Client: How does a nanobody grip a site made largely of β-strands, where backbone groups need hydrogen-bond partners and greasy side chains lie among charged ones? My target is a RusA family crossover junction endodeoxyribonuclease from Actinomycetes.

Target sequence: MISFFVPGTPAGQGSKTFYGKGRMAESSKKLKPWRDEVTRVAKLHALDAPIDLPVRVYATFWIERPGRPKFADYPATPFDLDKLCRGVGDALQQSGLLKDDSRIVTWVAKKRWALDTPGASISIEPVTPAD

Starting nanobody: QVQLQESGGGSVQAGGSLTLSCAASGYTDSLPVTGWFRQAPGKENEGVAAILLDFGGTTYADSVKGRFTISRDNAKDTVYLRMNSLKPEDTAIYYCASGPIFDLSSPRADYWGQGTQVTVSS

Computed backbone of the complex, before any changes:
């Protein structure tokens, strides 16, 4: 098991162009710094060879709580959880920690209000035959 | 600053049992994992077990699977290592570890306890 925390503001990958006529530039500004930081931290765990076997990935996205949240208990707001997971998968591959994000056979993921530092807690483990 | 305090080490006969505790204090809210490492005399530090604090998922080294159980007190920042069917080869200093960086196999972690001695006699 490899586990690490990435501090920062989680940002989603993909379909931001569909939400607004000019919001694409704003989405790109948020995604790249986030994905670069995930890649950097994941690279600290990259050793002699990328992990090249089936894995399960756990991810908690710690979202900064606004002063007046639309939903008090959960960050049921952008970004979409699946887009956040895609960004992490891409970063794990780009970092060299994971050979290919297609090795991810299971995602276990959630969004939560950050209690202290916003970011993502990411854990990776091989899937055993009994799984 | 996160501080980790182990307890529950000691001496037992082979086949015996011990339970180690790791109490965490400080800013622990977003830590992804707590785990145990051990170092036997003249050997490298090795990963023993880990638990995901948010998901409850557990991982064990092959040498301890079926004998050791890691668990968490949901009401406390405390993690336990129940060690059953102890062998002389389990004799080591056991360290609780956690952090924003954690790798059971390297081994690597950002926060470490001071260690607790476990001695298993033949």
């Amino acid at each position: 098991m490899i586990s690490f925390f990435v501090p920062g503001t989680p940002a989603g990958q993909g379909s931001k162009t569909f939400y607004g006529k000019g919001r694409m530039a704003e989405s790109s500004k948020k995604l790249k710094p986030w994905r670069d930081e995930v890649t950097r931290v994941a690279k600290l765990h990259a050793l002699d060879a990328p992990i090249d076997l089936p894995v399960r990935v756990y991810a908690t996205f710690w979202i900064e709580r606004p002063g007046r949240p639309k939903f008090a208990d959960y960050p049921a707001t952008p970004f979409d959880l699946d887009k956040l997971c895609r960004g992490v998968g891409d970063a794990l591959q780009q970092s060299g920690l994971l050979k290919d994000d297609s090795r991810i056979v299971t995602w276990v993921a959630k969004k939560r209000w950050a209690l202290d530092t916003p970011g993502a807690s990411i854990s990776i483990e091989p899937v055993t035959p009994a799984d | 600053q996160v501080q980790l305090q182990e307890s529950g080490g000691g001496s037992v006969q082979a086949g015996g049992s011990l339970t180690l505790s790791c109490a965490a204090s400080g800013y622990t809210d977003s830590l992804p994992v707590t785990g145990w490492f051990r170092q036997a005399p003249g050997k490298e530090n090795e990963g023993v077990a880990a638990i995901l604090l948010d998901f409850g998922g557990t991982t064990y080294a092959d040498s301890v699977k079926g004998r050791f159980t890691i668990s968490r007190d949901n009401a406390k920042d405390t993690v336990y290592l129940r060690m059953n069917s102890l062998k002389p080869e389990d004799t080591a200093i056991y360290y609780c570890a956690s952090g924003p960086i954690f790798d059971l196999s390297s081994p690597r972690a950002d926060y470490w306890g001071q260690g607790t001695q476990v001695t298993v006699s033949s």

Consultant: Every structure here is modeled, and every verdict on binding is a prediction drawn from those models, not a measurement. Numbering is sequential along each chain, with no antibody scheme.

At the start, the binder's CDR3 pairs backbone to backbone with target M1, S3 and F5. CDR2 lies over the strands carrying target Y58 and K110, while CDR1 reaches target S3, L115 and S121. Each design mutates the best binder so far, the incumbent.

Client: What about T58D/F102M/D103N? In CDR2, T58 grazes target E125. In CDR3, F102 makes a backbone bond with target S3, and D103 brushes target M1, I2 and H45.

Consultant: Predicted affinity is about the same, so the starting design stays. M102 keeps the backbone bond, which probably needs no aromatic ring, and D58 and N103 remain peripheral. Binder P100 gains a backbone hydrogen bond to target S3, while binder D54 loses one to target K110.

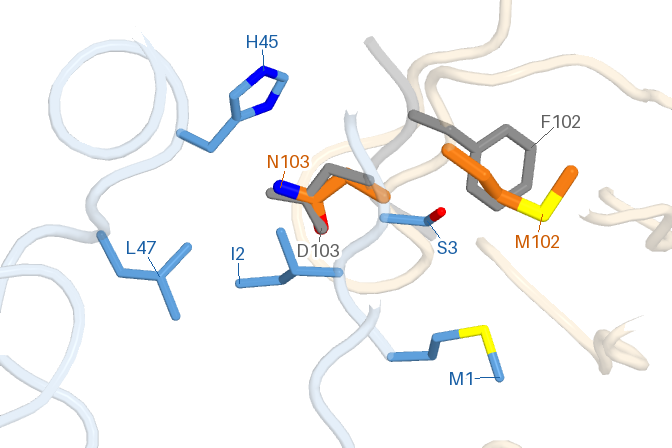
F102M and D103N beside target M1, I2, S3 and H45, with old side chains gray, new ones orange and target residues blue. These views use one predicted model apiece and draw its polar contacts as dashes; the text follows the consensus of the predictions, so the two can differ.

Client: Binder P100, in CDR3, pairs its backbone with that of target F5. What does P100G do?

Consultant: It is expected neither to help nor to hurt, and is not kept. Glycine makes the same bond, suggesting that the proline ring is dispensable.

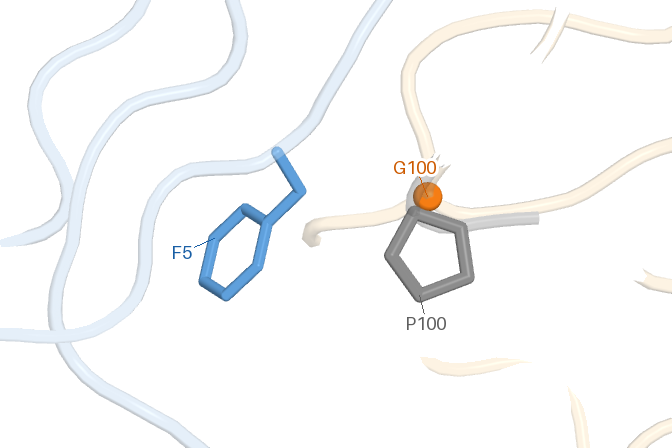
P100G next to target F5.

Client: And Y27F, at a CDR1 position with no lasting target contact?

Consultant: The incumbent stays, with predicted affinity essentially level. Phenylalanine finds no steady partner either, so the missing hydroxyl apparently has little to do in this design.

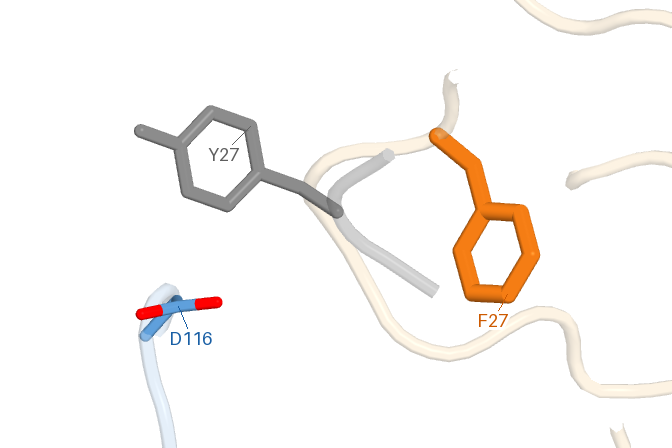
Y27F near target D116.

Client: Consider F55W/I101A/F102Y. In CDR2, F55 rests against target Y58, A59, V108 and K110. In CDR3, I101 leans on H45 of the target's helix, and F102 bonds to the backbone of target S3.

Consultant: Predicted affinity is far lower, and the design is dropped. It has no reliable pose from which to read contacts. Tryptophan might crowd its patch and alanine might fall short of the helix, but no single mutation can be blamed.

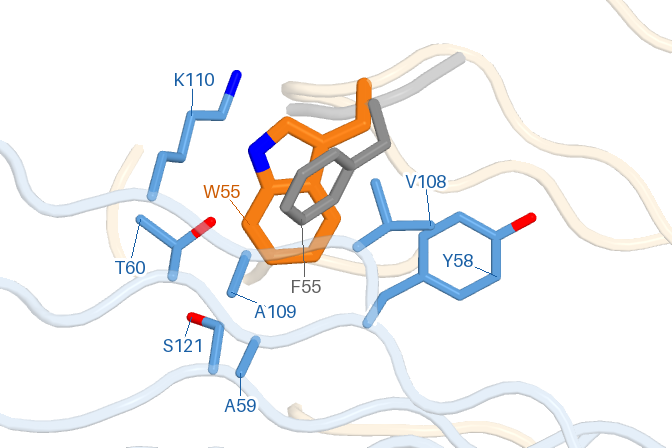
F55W overlaid on the earlier design's pose, among target Y58, A59, V108 and K110.

Client: How does D54S fare? This CDR2 aspartate hydrogen-bonds to target T60 and meets target K110 through packing, a backbone hydrogen bond and a salt bridge.

Consultant: It is expected to help, and becomes the incumbent. Serine gives up the salt bridge but hydrogen-bonds to both target residues and keeps the backbone bond. Binder P32 now settles on target F4 and binder D103 on target I2, while binder L52 leaves target S123. The gain may reflect this wider adjustment more than the serine's own bonds.

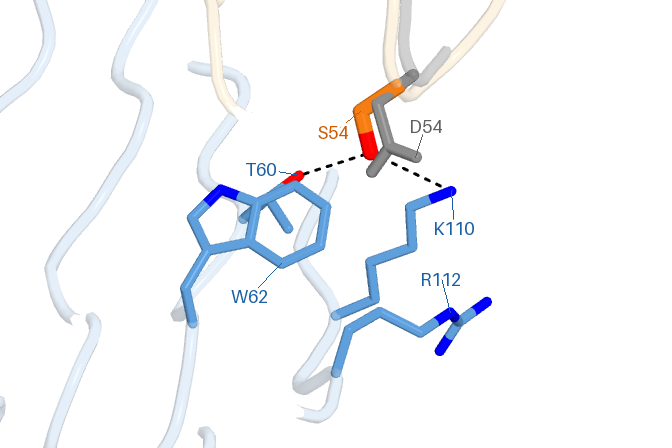
D54S with target T60, W62, K110 and R112.

Client: What of D29I/P100V/R108Y? CDR1's D29 lies against target L115, P100 pairs with target F5, and CDR3's R108 hydrogen-bonds to the backbone of target L44.

Consultant: These are expected to hurt badly, so the D54S design stays. Neither I29 nor Y108 holds a steady contact, and V100 touches target F5 without the backbone bond. Binder S30 and P32 lose contacts too. Trading hydrogen bonds for hydrophobic bulk may be the trouble, though the mutations are not separated.

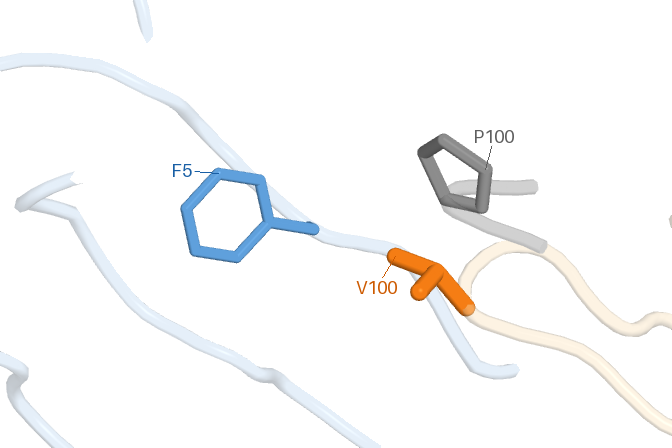
P100V beside target F5.

Client: Take L31Q/F55S/F102H. CDR1's L31 skims target S121, F55 covers the patch around target Y58 and V108, and F102 pairs with target S3.

Consultant: Predicted affinity is much lower, and none is kept. The model cannot place this binder with confidence. Removing the F55 ring from a largely nonpolar patch is a plausible cause, but the other polar replacements could contribute.

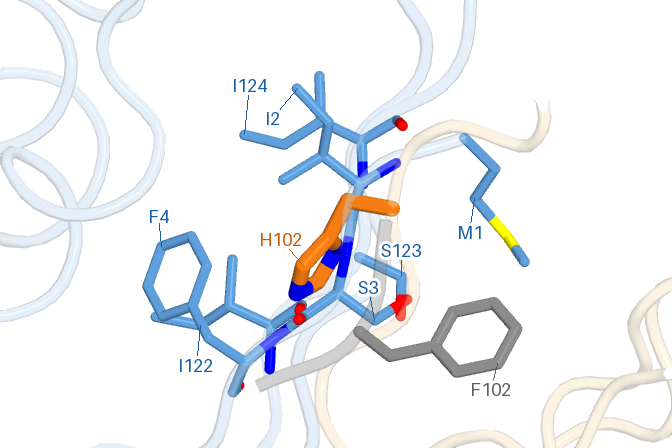
F102H overlaid on the earlier design's pose, near target M1, I2, S3, F4 and S123.

Client: And V33W/P100L/I101L? V33 in CDR1 touches target S3, while P100 and I101 meet target F5 and H45 respectively.

Consultant: The incumbent stands, because this design's predicted affinity is far lower. No dependable pose emerges. Larger side chains at 33 and 100 and different branching at 101 might obstruct the strand pairing, but that is conjecture.

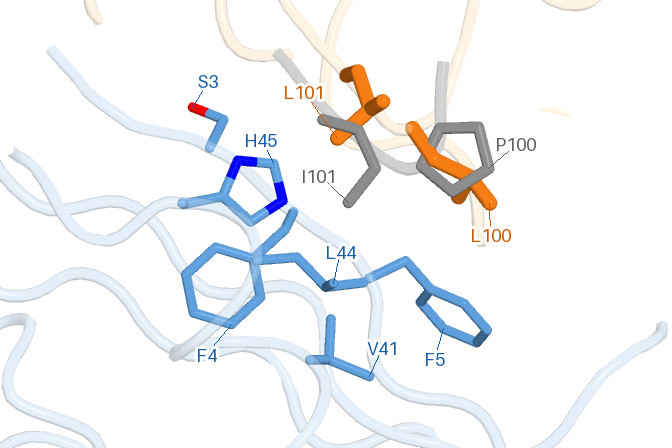
I101L and P100L with target S3, F4, F5 and H45.

Client: G57 in CDR2 has no stable contact with the target. What happens with G57S?

Consultant: Predicted affinity hardly moves, and the incumbent is unchanged. Serine hydrogen-bonds to and rests against target Y58, and binder L52 regains target S123. The contacts do not explain why these additions bring no benefit.

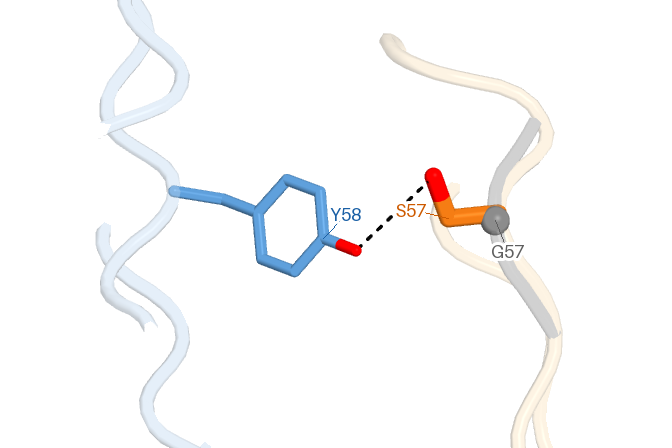
G57S beside target Y58.

Client: What about I101T, replacing the isoleucine that sits against target H45?

Consultant: It is expected to hurt and is set aside. Threonine only grazes target S3, F4 and H45. Binder S30 loses its bond to target S121, and binder P32 comes off target S3 and F4. A smaller, more polar side chain probably fills the space between strand and helix less well, with effects reaching CDR1.

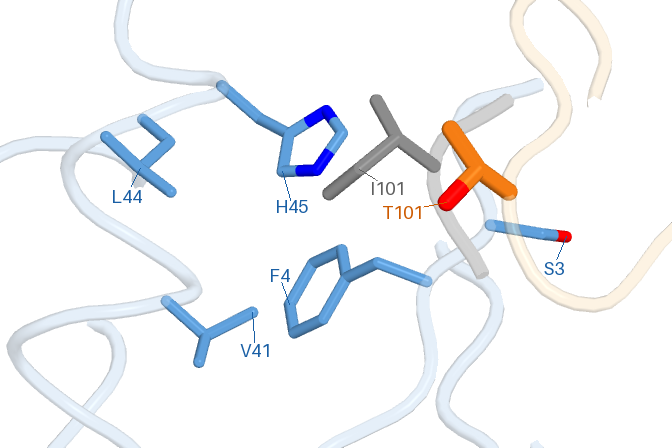
I101T among target S3, F4, V41, L44 and H45.

Client: How about S30I/G57S/S105N? CDR1's S30 touches target W62 and has a backbone hydrogen bond to target S121. G57 has no steady partner, and CDR3's S105 brushes target M1.

Consultant: Predicted affinity is higher, and all three join D54S in the incumbent. I30 exchanges the old contacts for packing on target F5 and T117, S57 engages target Y58, and N105 stays marginal. Since G57S alone is neutral, the new hydrophobic contact at 30 is an attractive explanation, but no design isolates it.

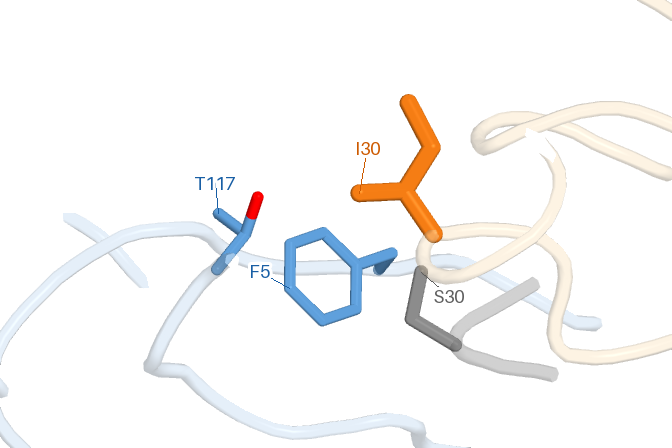
S30I with target F5 and T117, the old binder overlaid on the new pose.

Client: Consider D29Q/P100A/I101T. D29 now touches target L115 and hydrogen-bonds to target T117, close to the like charge of target D116. P100 pairs with target F5, and I101 meets target H45.

Consultant: This combination has lower predicted affinity and is dropped. Q29 keeps target L115 but loses the hydrogen bonds, A100 retains the backbone pairing, and T101 still reaches target H45. Binder D103 leaves target I2. The lost bonds or the more polar residue at 101 could be responsible.

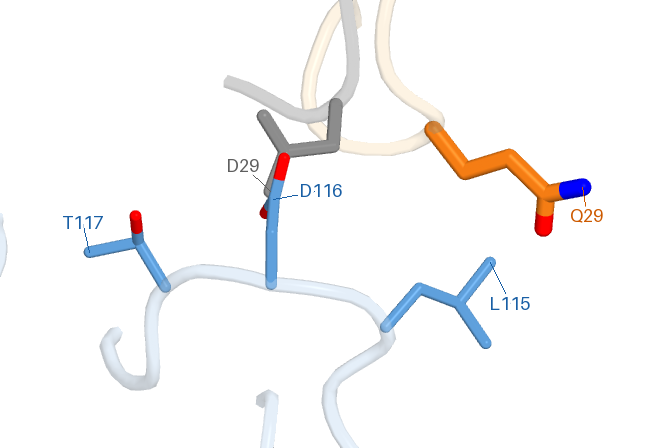
D29Q beside target L115, D116 and T117.

Client: P32 in CDR1 nestles against target S3, F4 and S121. What does P32S do?

Consultant: Serine is expected to hurt, so proline stays. S32 hydrogen-bonds to target S121, and binder P100 gains a backbone bond with target F4. However, binder I30 loses target F5 and T117, and binder V33 loses target S3. The rigid ring probably shapes the loop so that its neighbors can pack.

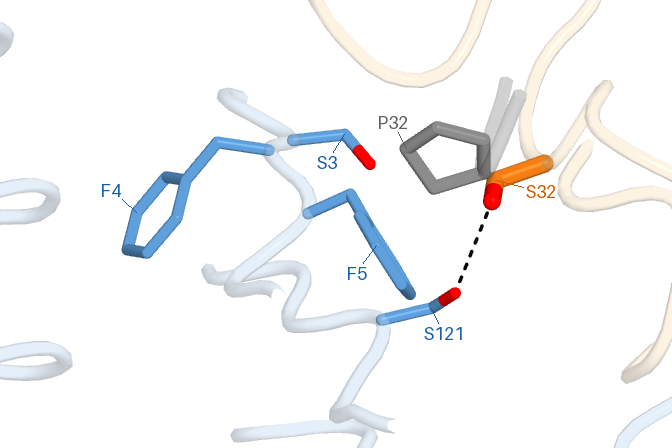
P32S with target S3, F4, F5 and S121.

Client: And I101T alone on this incumbent, where isoleucine still lies against target H45?

Consultant: Predicted affinity is far lower, and isoleucine is retained. Threonine scarcely reaches target S3 and H45, and binder I30, P32 and S54 each lose contact with a partner. This again suggests that nonpolar bulk here steadies the wider interface. The milder loss alongside D29Q/P100A shows that the predicted cost depends on context.

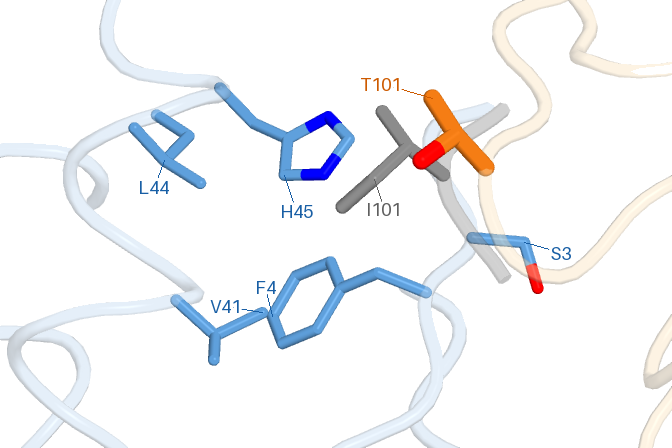
I101T near target S3, F4, V41, L44 and H45.

Client: What about D29Q by itself, replacing the aspartate that contacts target L115 and T117 beside target D116?

Consultant: There is no clear change in predicted affinity, so aspartate stays. Glutamine rests on target W62 and L115 and hydrogen-bonds to the backbone of target L115 and T117. Relief of charge repulsion may offset losing the bond to that threonine's side chain. D29Q is therefore an unlikely sole cause of the loss with D29Q/P100A/I101T.

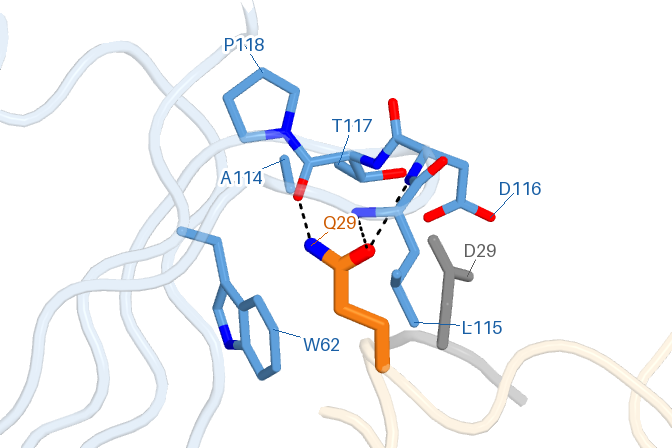
D29Q among target W62, L115, D116 and T117.

Client: S54 hydrogen-bonds to target T60 and K110. How does S54D, restoring the starting residue, fare?

Consultant: Predicted affinity is higher, making this the incumbent. Aspartate keeps the bond to target T60 and forms salt bridges with both target K110 and R112, whereas in the starting design it bridges only to the lysine. Binder D29 also gains a bond to the backbone of target D116. Perhaps S30I/G57S/S105N seats the binder so that the charge is better used, which would explain why opposite mutations each help in their own setting.

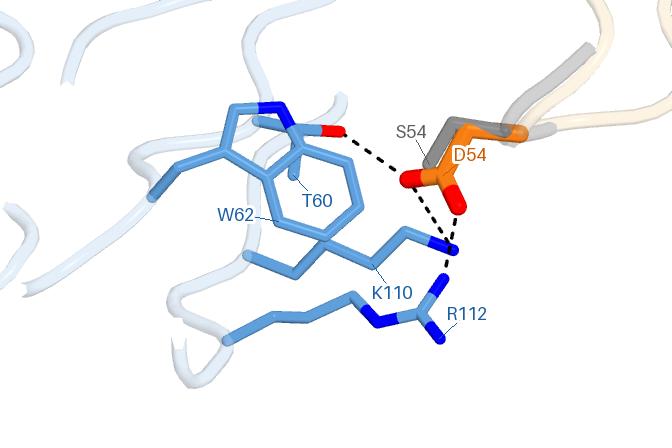
S54D with target T60, W62, K110 and R112.

Client: And P32S in this setting, where the proline rests on target F4?

Consultant: It is expected to hurt greatly and is not kept. Serine merely brushes target S3 and S121, and binder D29 loses its bonds to the backbone of target D116 and T117. Binder P100 again gains a backbone bond with target F4, apparently too little to offset a loosened CDR1.

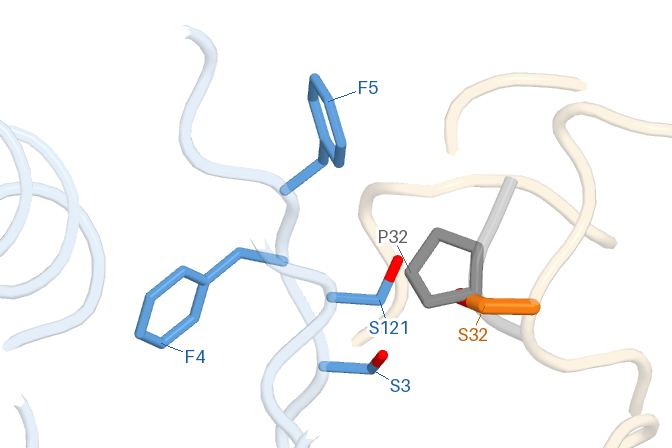
P32S near target S3, F4, F5 and S121.

Client: Which design comes out best overall?

Consultant: The one carrying S30I/G57S/S105N, with position 54 back to aspartate. Its predicted affinity is far higher than the starting design's, and its interface is modeled with confidence.

Final sequence: QVQLQESGGGSVQAGGSLTLSCAASGYTDILPVTGWFRQAPGKENEGVAAILLDFGSTTYADSVKGRFTISRDNAKDTVYLRMNSLKPEDTAIYYCASGPIFDLNSPRADYWGQGTQVTVSS

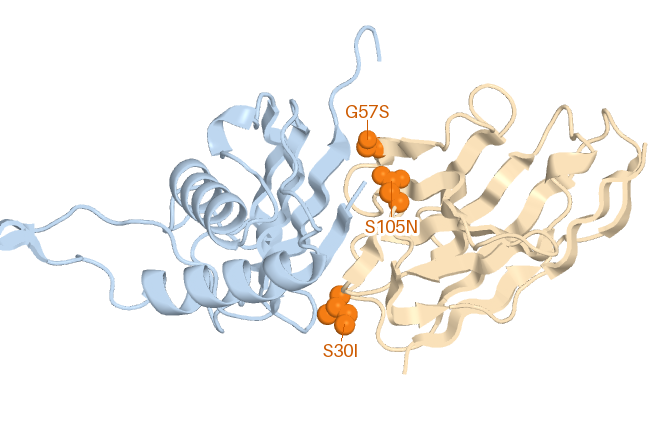
The whole final complex, with the target pale blue, the binder pale orange and side chains that differ from the start as orange spheres.

Client: So what does this target want from a binder?

Consultant: The predictions favor a CDR3 whose backbone at 100, 102 and 104 pairs with target F5, S3 and M1, with nonpolar isoleucine at 101 against target H45. Glycine at 100 and methionine at 102 appear tolerated.

In CDR1, they favor proline at 32 on target F4, and accept aspartate or glutamine at 29 beside target L115 and T117. The best design also puts hydrophobic I30 on target F5, though its individual contribution is uncertain.

In CDR2, that design keeps hydrophobic L52 and aromatic F55 around target Y58. Binder position 54 suits a small hydrogen-bonding residue, with aspartate preferred when it reaches both target K110 and R112.

The predictions argue against threonine at 101 and serine at 32. Combinations that replace binder F55 or put valine or leucine at 100 also fare poorly, although blame there is shared. An added hydrogen bond is not reason enough to keep a mutation, especially when neighboring contacts are lost.